Mutating a nanobody against a DUF6794 domain-containing protein

The starting design is a 113-residue nanobody that sits against a mostly helical surface of a DUF6794 domain-containing protein from a Methylobacteriaceae bacterium. Every structure and binding effect here is computed, not measured.

Target: MMESEARFEIEELVEKLTPEDRKLLRDMSESELIQLHLGYGMWLRNQFRRGELPHLFKSCSARIRSEDRSFDAISTVAIREIWLHIRAAR

Starting nanobody: QVQLQESGGGLVQAGGSLRLSCAASGNTLSRSLMGWYRQAPGKEREFVAAIDILGDTDYADSVKGRFTISRDNAKNTVYLQMNSLKPEDTAVYYCASIIPLYWGQGTQVTVSS

Predicted structure:
């Protein structure tokens, strides 16, 4: 379950997306999310390295079940959580 | 289907200024997040600056206070104003749409001492 502060940060990120980009993300399958790794994922990793989005970072770090604790792994979780949020908001 | 074309690169003396432009074709510049990245020979491509649809900006620490990203939605163009240039700013500069990911062709910036 996502903490309320982390969800607020996701809501702020989603508010900055155009309707076209929200639709693009909404229409992606889970297996297609890897396509975001080098664009949006790279941008998210930079935000995390600079201490931006601290609650999303903490929440996603806590959700990793593997030994991989890299920013790559954290941003993969964050992308999925953003995507789930967009799909739920219909 | 989006084409991004950078221009404005060149050779400049340290302390000088350049303004890079990024024109989008085949699509509108309504992208949520646009950015500039750079790559020096033998190094990884690194983040320089980003601007969202609301006009909020973000910068790499190495360029803060010297570089300014802006956008002109009427011209479908994103700009990078580079002031107080240093030799370490020498790189190929790439414009990017970050969602979805599209890269421009790159424009060379060379800063001589």

Numbering runs sequentially along each chain, without an antibody scheme. CDR1 reaches target L17, D21 and W43, while CDR2 aspartates pair with target K16 and R50. CDR3 lies along target L24, G39 and Y40, and the framework meets target M42 and N46.

Trial 1 combines D56Y and I98R. D56 in CDR2 salt-bridges target K16, and I98 in CDR3 rests on target G39 with a backbone hydrogen bond to Y40. Binding drops sharply, per the model. No reliable pose emerges, perhaps because a salt bridge is removed while a long, charged side chain enters a snug site.

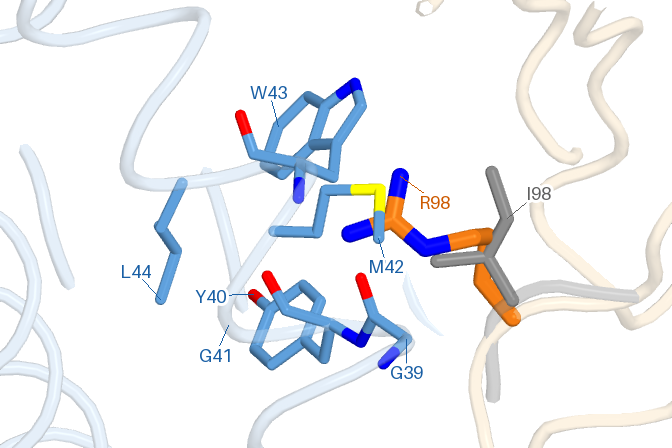
I98R overlaid on the earlier pose, with the old side chain gray, the new one orange and target residues, including G39, Y40 and W43, blue. Only one of the repeated predictions is pictured each time, with dashes for its possible hydrogen bonds; some don't hold up in repeat predictions, and the text doesn't count them.

Trial 2 makes S32A and L101P. S32 in CDR1 hydrogen-bonds to target T18 and D21, and L101 in CDR3 touches target L38 and G39. Predicted binding holds about level, and the starting design stays. Alanine keeps the backbone bond to target D21, proline meets target Q35 and L36, and the framework gains contacts. The serine hydroxyl looks dispensable, though those gains may mask its loss.

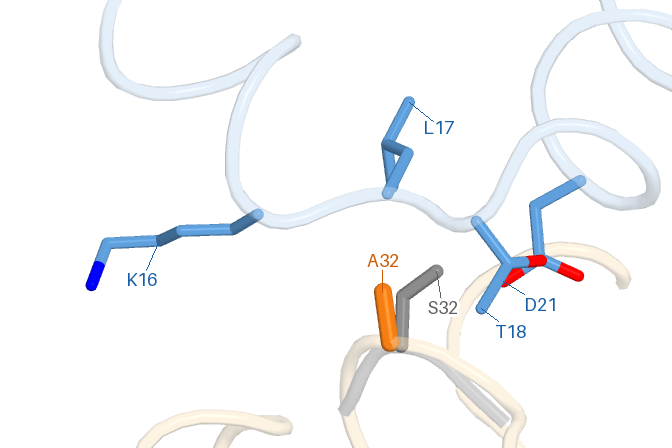
S32A beside target L17, T18 and D21.

Trial 3 pairs L33Y with I99G. L33 in CDR1 leans on target W43, and I99 in CDR3 on target D21 and Y40. Basically, the pair pushes modelled binding downward. There is no dependable pose, but glycine leaves no side chain for packing and may loosen the loop.

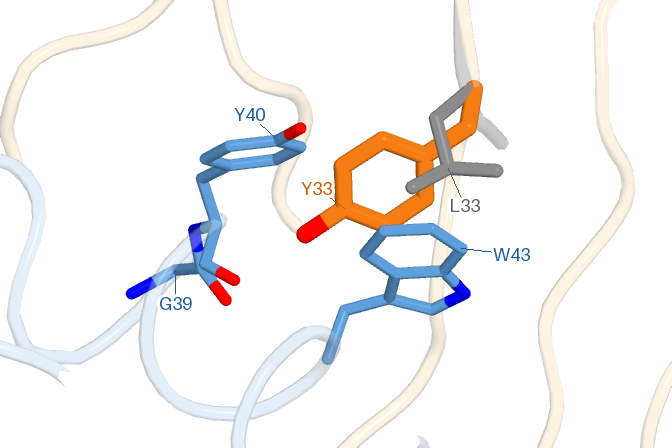
L33Y beside target G39, Y40 and W43.

Trial 4 makes S32I and D58G, replacing the serine bonded to target T18 and D21 and the CDR2 aspartate paired with target R50. This variant is expected to bind far less tightly than the start. Its placement is uncertain; isoleucine may be too bulky for a spot that accepts alanine.

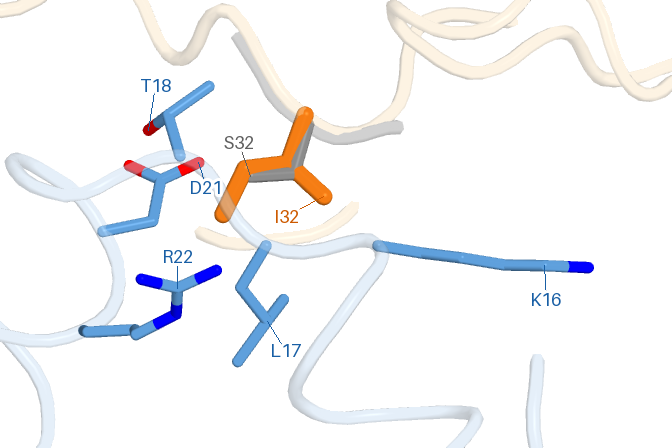
S32I overlaid on the earlier pose, near target L17, T18 and D21.

Trial 5 tries S30P and L33N in CDR1, where S30 grazes target T18 and E20 and L33 meets target W43. Binding falls, per the model. The pose is unresolved, though a small polar asparagine plausibly covers tryptophan poorly.

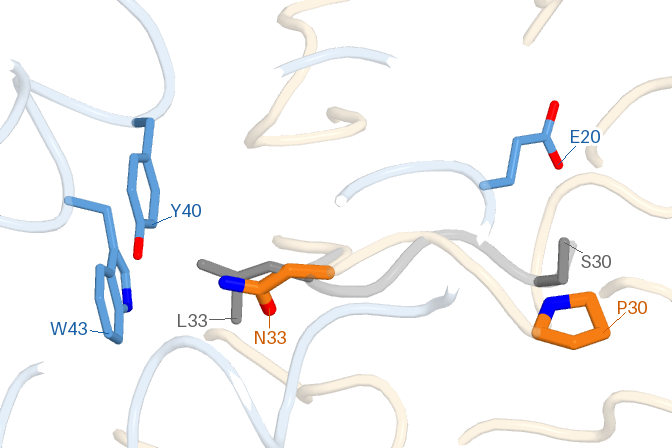
L33N and S30P overlaid on the earlier pose, near target E20, Y40 and W43.

Trial 6 makes I98V and I99L, changing the isoleucines that lie against target G39, Y40 and D21. Predicted binding improves, making this the best design so far. V98 touches target G39 and Y40, while L99 reaches target L17, L25 and Y40. Leucine branches farther from the backbone, which may suit that hydrophobic patch.

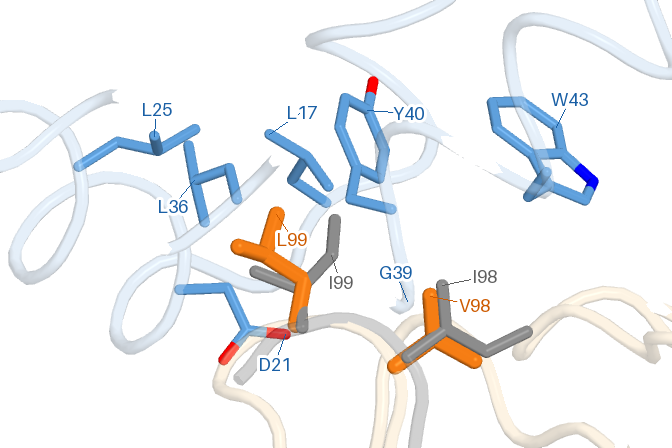
I98V and I99L among target L17, L25, G39 and Y40.

Trial 7 adds S32V and D52R. S32 still bonds to target T18 and D21, and D52 in CDR2 salt-bridges target K16. The mutations push computed binding steeply downward. No convincing pose remains. Arginine would likely repel the lysine, and valine may crowd the serine's spot.

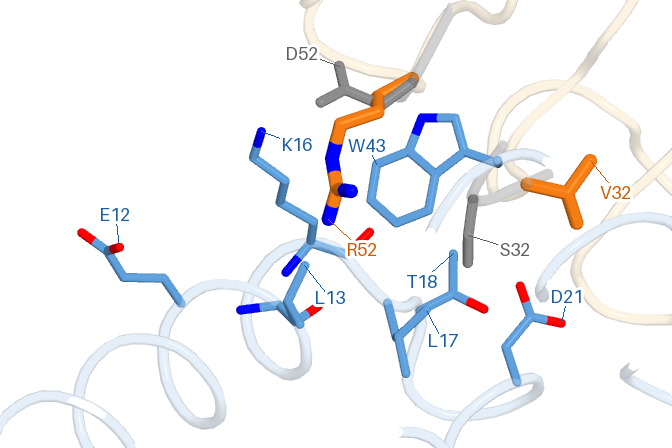
S32V and D52R overlaid on the earlier pose, near target K16, T18 and D21.

Trial 8 makes L33F and D58S. L33 now touches target Y40 and W43, while D58 bonds to target W43 and R50. The variant is predicted to bind far more tightly than the best design so far, and both mutations carry forward. F33 meets the same two rings, and S58 keeps the hydrogen bond to target W43 without the salt bridge. Binder I53 gains target K16 and L17, while binder S32 loses hydrogen bonds. Fuller aromatic packing is a plausible reason, but neither mutation is tested alone.

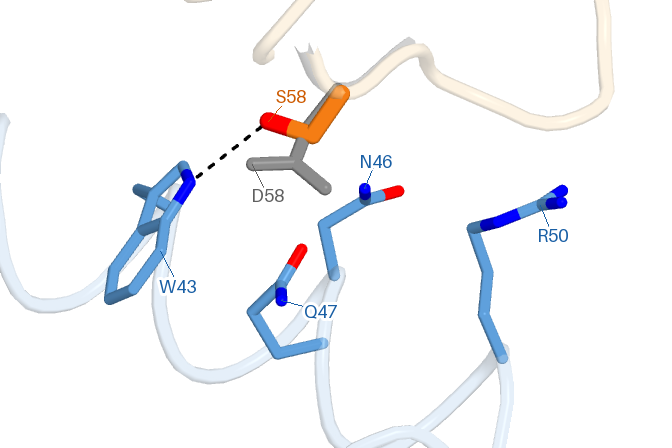
D58S beside target W43, N46 and R50.

Trial 9 tries F33Y and S58V, altering the ring against target Y40 and W43 and the hydroxyl bonded to that tryptophan. Binding drops steeply, per the model. The nanobody cannot be placed reliably. Valine cannot make the serine's hydrogen bond, and tyrosine may bury a hydroxyl without a partner.

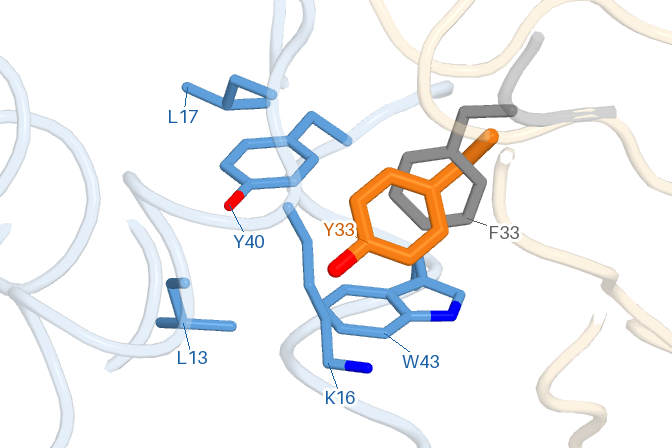
F33Y near target L17, Y40 and W43.

Trial 10 makes S58T and L99S. S58 bonds to target W43, and L99 sits against target L17, D21 and L25. Predicted binding worsens greatly. The pose shifts, T58 only brushes target N46, and S99 finds no lasting contact, suggesting that a hydrophobic anchor has gone.

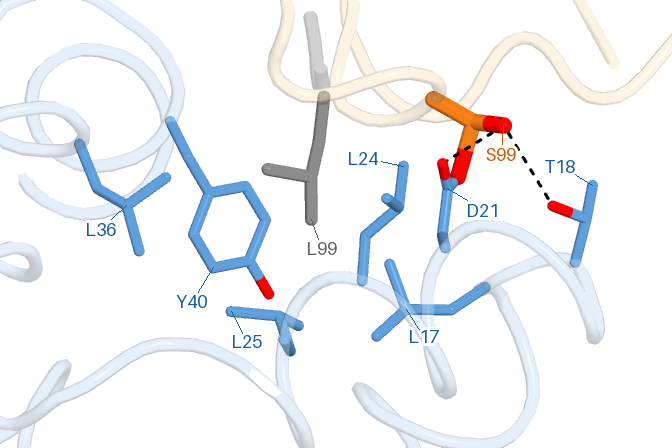
L99S near target L17, D21 and L25.

Trial 11 combines I53K and V98Y. I53 in CDR2 covers target K16, L17 and T18, and V98 holds target Y40. Together they push modelled binding far downward. K53 keeps only target T18, although Y98 adds target G39 and W43. A positive charge near target K16 may be costly, and the tyrosine's extra contacts could reflect crowding.

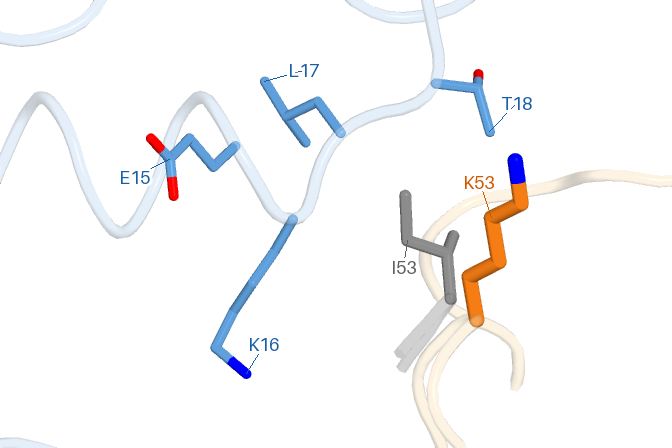
I53K beside target K16, L17 and T18.

Trial 12 makes D52E and L54V in CDR2. D52 pairs with target K16, while L54 skims target E15 and K16. The variant is expected to bind about as tightly as the best design so far, and is not kept. E52 preserves the salt bridge and V54 has no steady partner, while CDR1 gains contacts and binder I53 loses some. Charge seems to matter more than length at position 52.

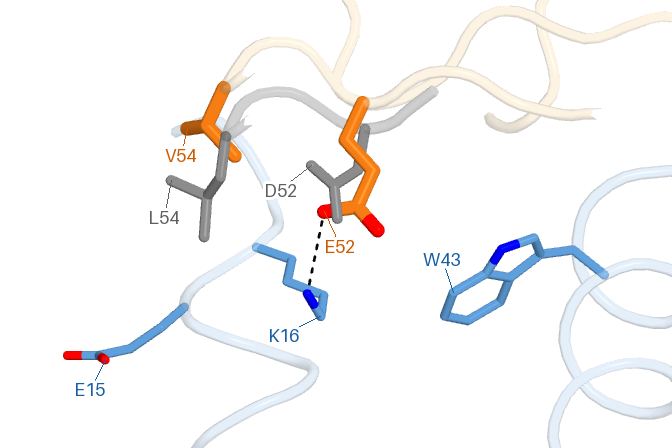
D52E and L54V near target E15, K16 and W43.

Trial 13 tries I53P and L99T, replacing the isoleucine over target K16 to T18 and the leucine against target L17, D21 and L25. Binding declines, per the model. P53 retains only target K16. T99 hydrogen-bonds to target D21 but loses L25, and binder V98 loses its backbone bond. The new polar contact apparently cannot repay those losses.

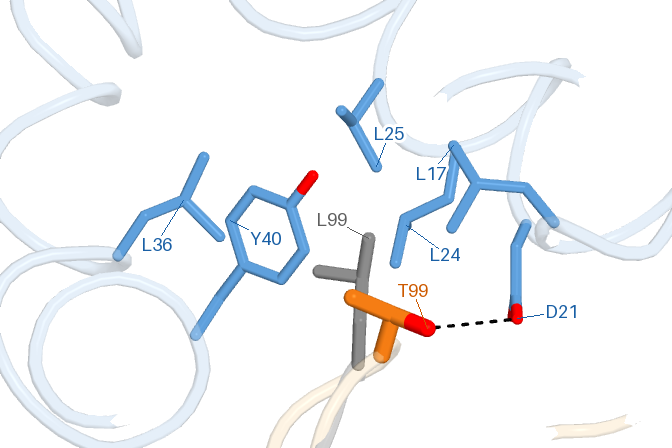
L99T among target L17, D21, L25 and Y40.

Trial 14 makes F33D and Y59L. F33 lies against target Y40 and W43, and the backbone of Y59 in CDR2 bonds to target N46. Computed binding worsens severely. With no trustworthy pose, one reasonable guess is the cost of burying a carboxylate against aromatic rings.

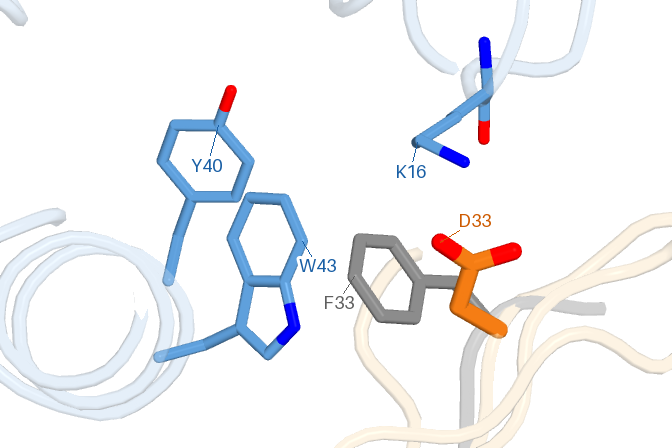
F33D overlaid on the earlier pose, near target K16, Y40 and W43.

Trial 15 pairs F33M with V98T. Both old residues touch target Y40, and F33 also meets target W43. Basically, this sends predicted binding far lower. M33 keeps only target W43 and T98 only target G39, so their lost grip on the target's tyrosine is a likely cause.

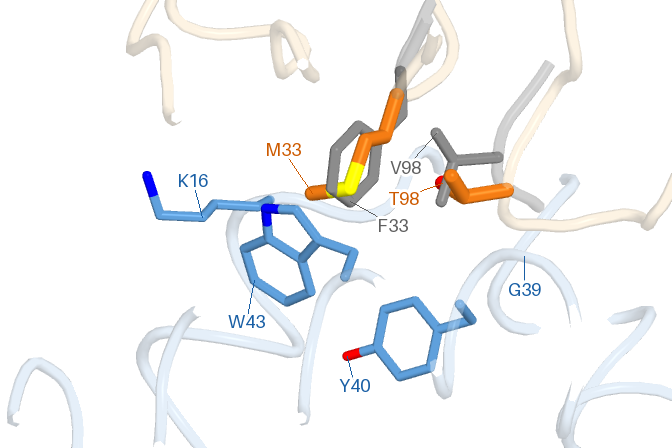
F33M and V98T beside target G39, Y40 and W43.

Trial 16 makes V98K and L101M, where V98 holds target Y40 and L101 covers target L38 and G39. This variant is expected to bind much less tightly than the best design so far. K98 merely grazes target D21, and M101 target G39. Lysine probably fits poorly, taking the backbone bond to target Y40 with it.

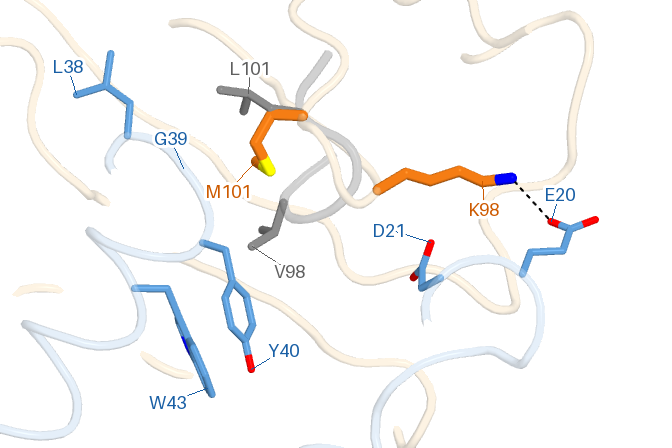
V98K and L101M near target D21, L38, G39 and Y40.

Trial 17 tries D56E and L99F. D56 pairs with target K16, and L99 touches target L17, D21 and L25. Binding rises, per the model, and both mutations are kept. E56 maintains the salt bridge, while F99 adds target L24 and L36 to the leucine's contacts. The ring probably fills this leucine-rich patch better, though glutamate may contribute.

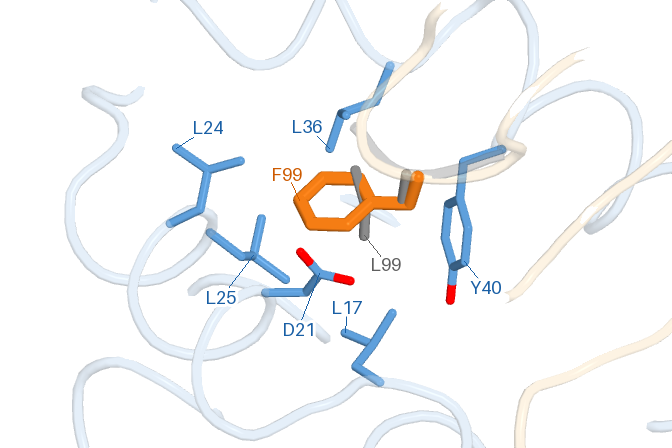
L99F among target L17, L24, L25 and L36.

Trial 18 makes F33L and F99I, restoring the starting residues where phenylalanines meet target Y40 and W43 and the leucine patch. Predicted binding worsens greatly. L33 touches only target W43, and I99 gains target Y40 but loses L17, L24 and L36. This suggests that one or both rings matter.

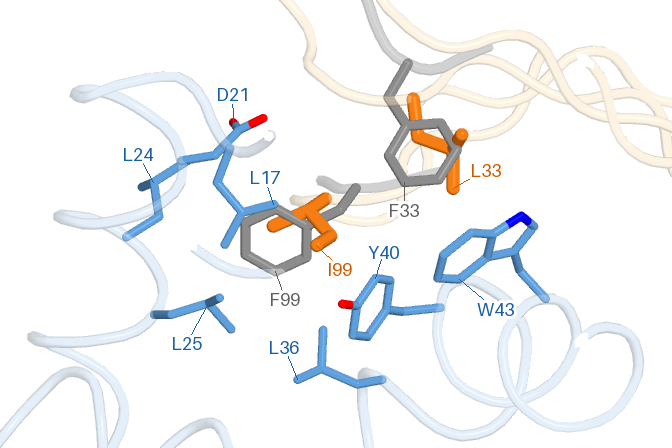
F33L and F99I near target L17, L25, Y40 and W43.

The best design overall comes from trial 17. It carries L33F, D56E, D58S, I98V and I99F, and is predicted to bind far better than the start, with a confidently modelled interface.

Final nanobody: QVQLQESGGGLVQAGGSLRLSCAASGNTLSRSFMGWYRQAPGKEREFVAAIDILGETSYADSVKGRFTISRDNAKNTVYLQMNSLKPEDTAVYYCASVFPLYWGQGTQVTVSS

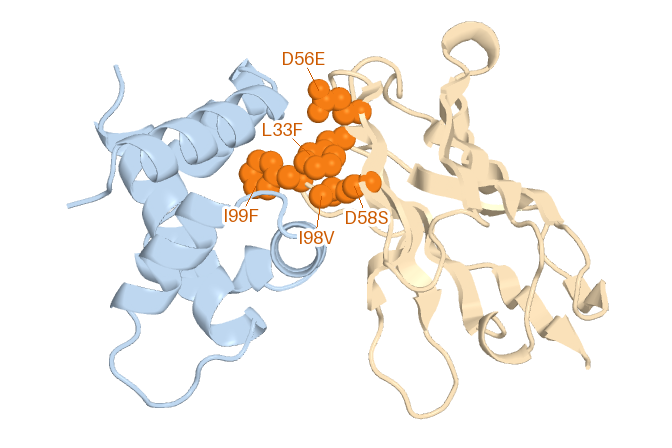
The final complex, with the target pale blue, the binder pale orange and side chains that differ from the start as orange spheres.

For this target, the predictions favor phenylalanine at binder position 33, against target Y40 and W43, and at 99, in the patch formed by target L17, L24, L25 and L36. They also favor a compact valine at 98, with its backbone bonded to target Y40. Around that core, the preferred binder has acids at 52 and 56 for target K16, a hydrophobic isoleucine at 53, and a serine at 58 bonded to target W43, while its framework covers target M42 and N46.

Since the mutations all come in pairs, the cautions are inferences. The predictions argue against small or polar residues at binder position 99, polar ones at 33, bulky or positively charged ones at 98, branched ones at 32, and positive charge facing target K16.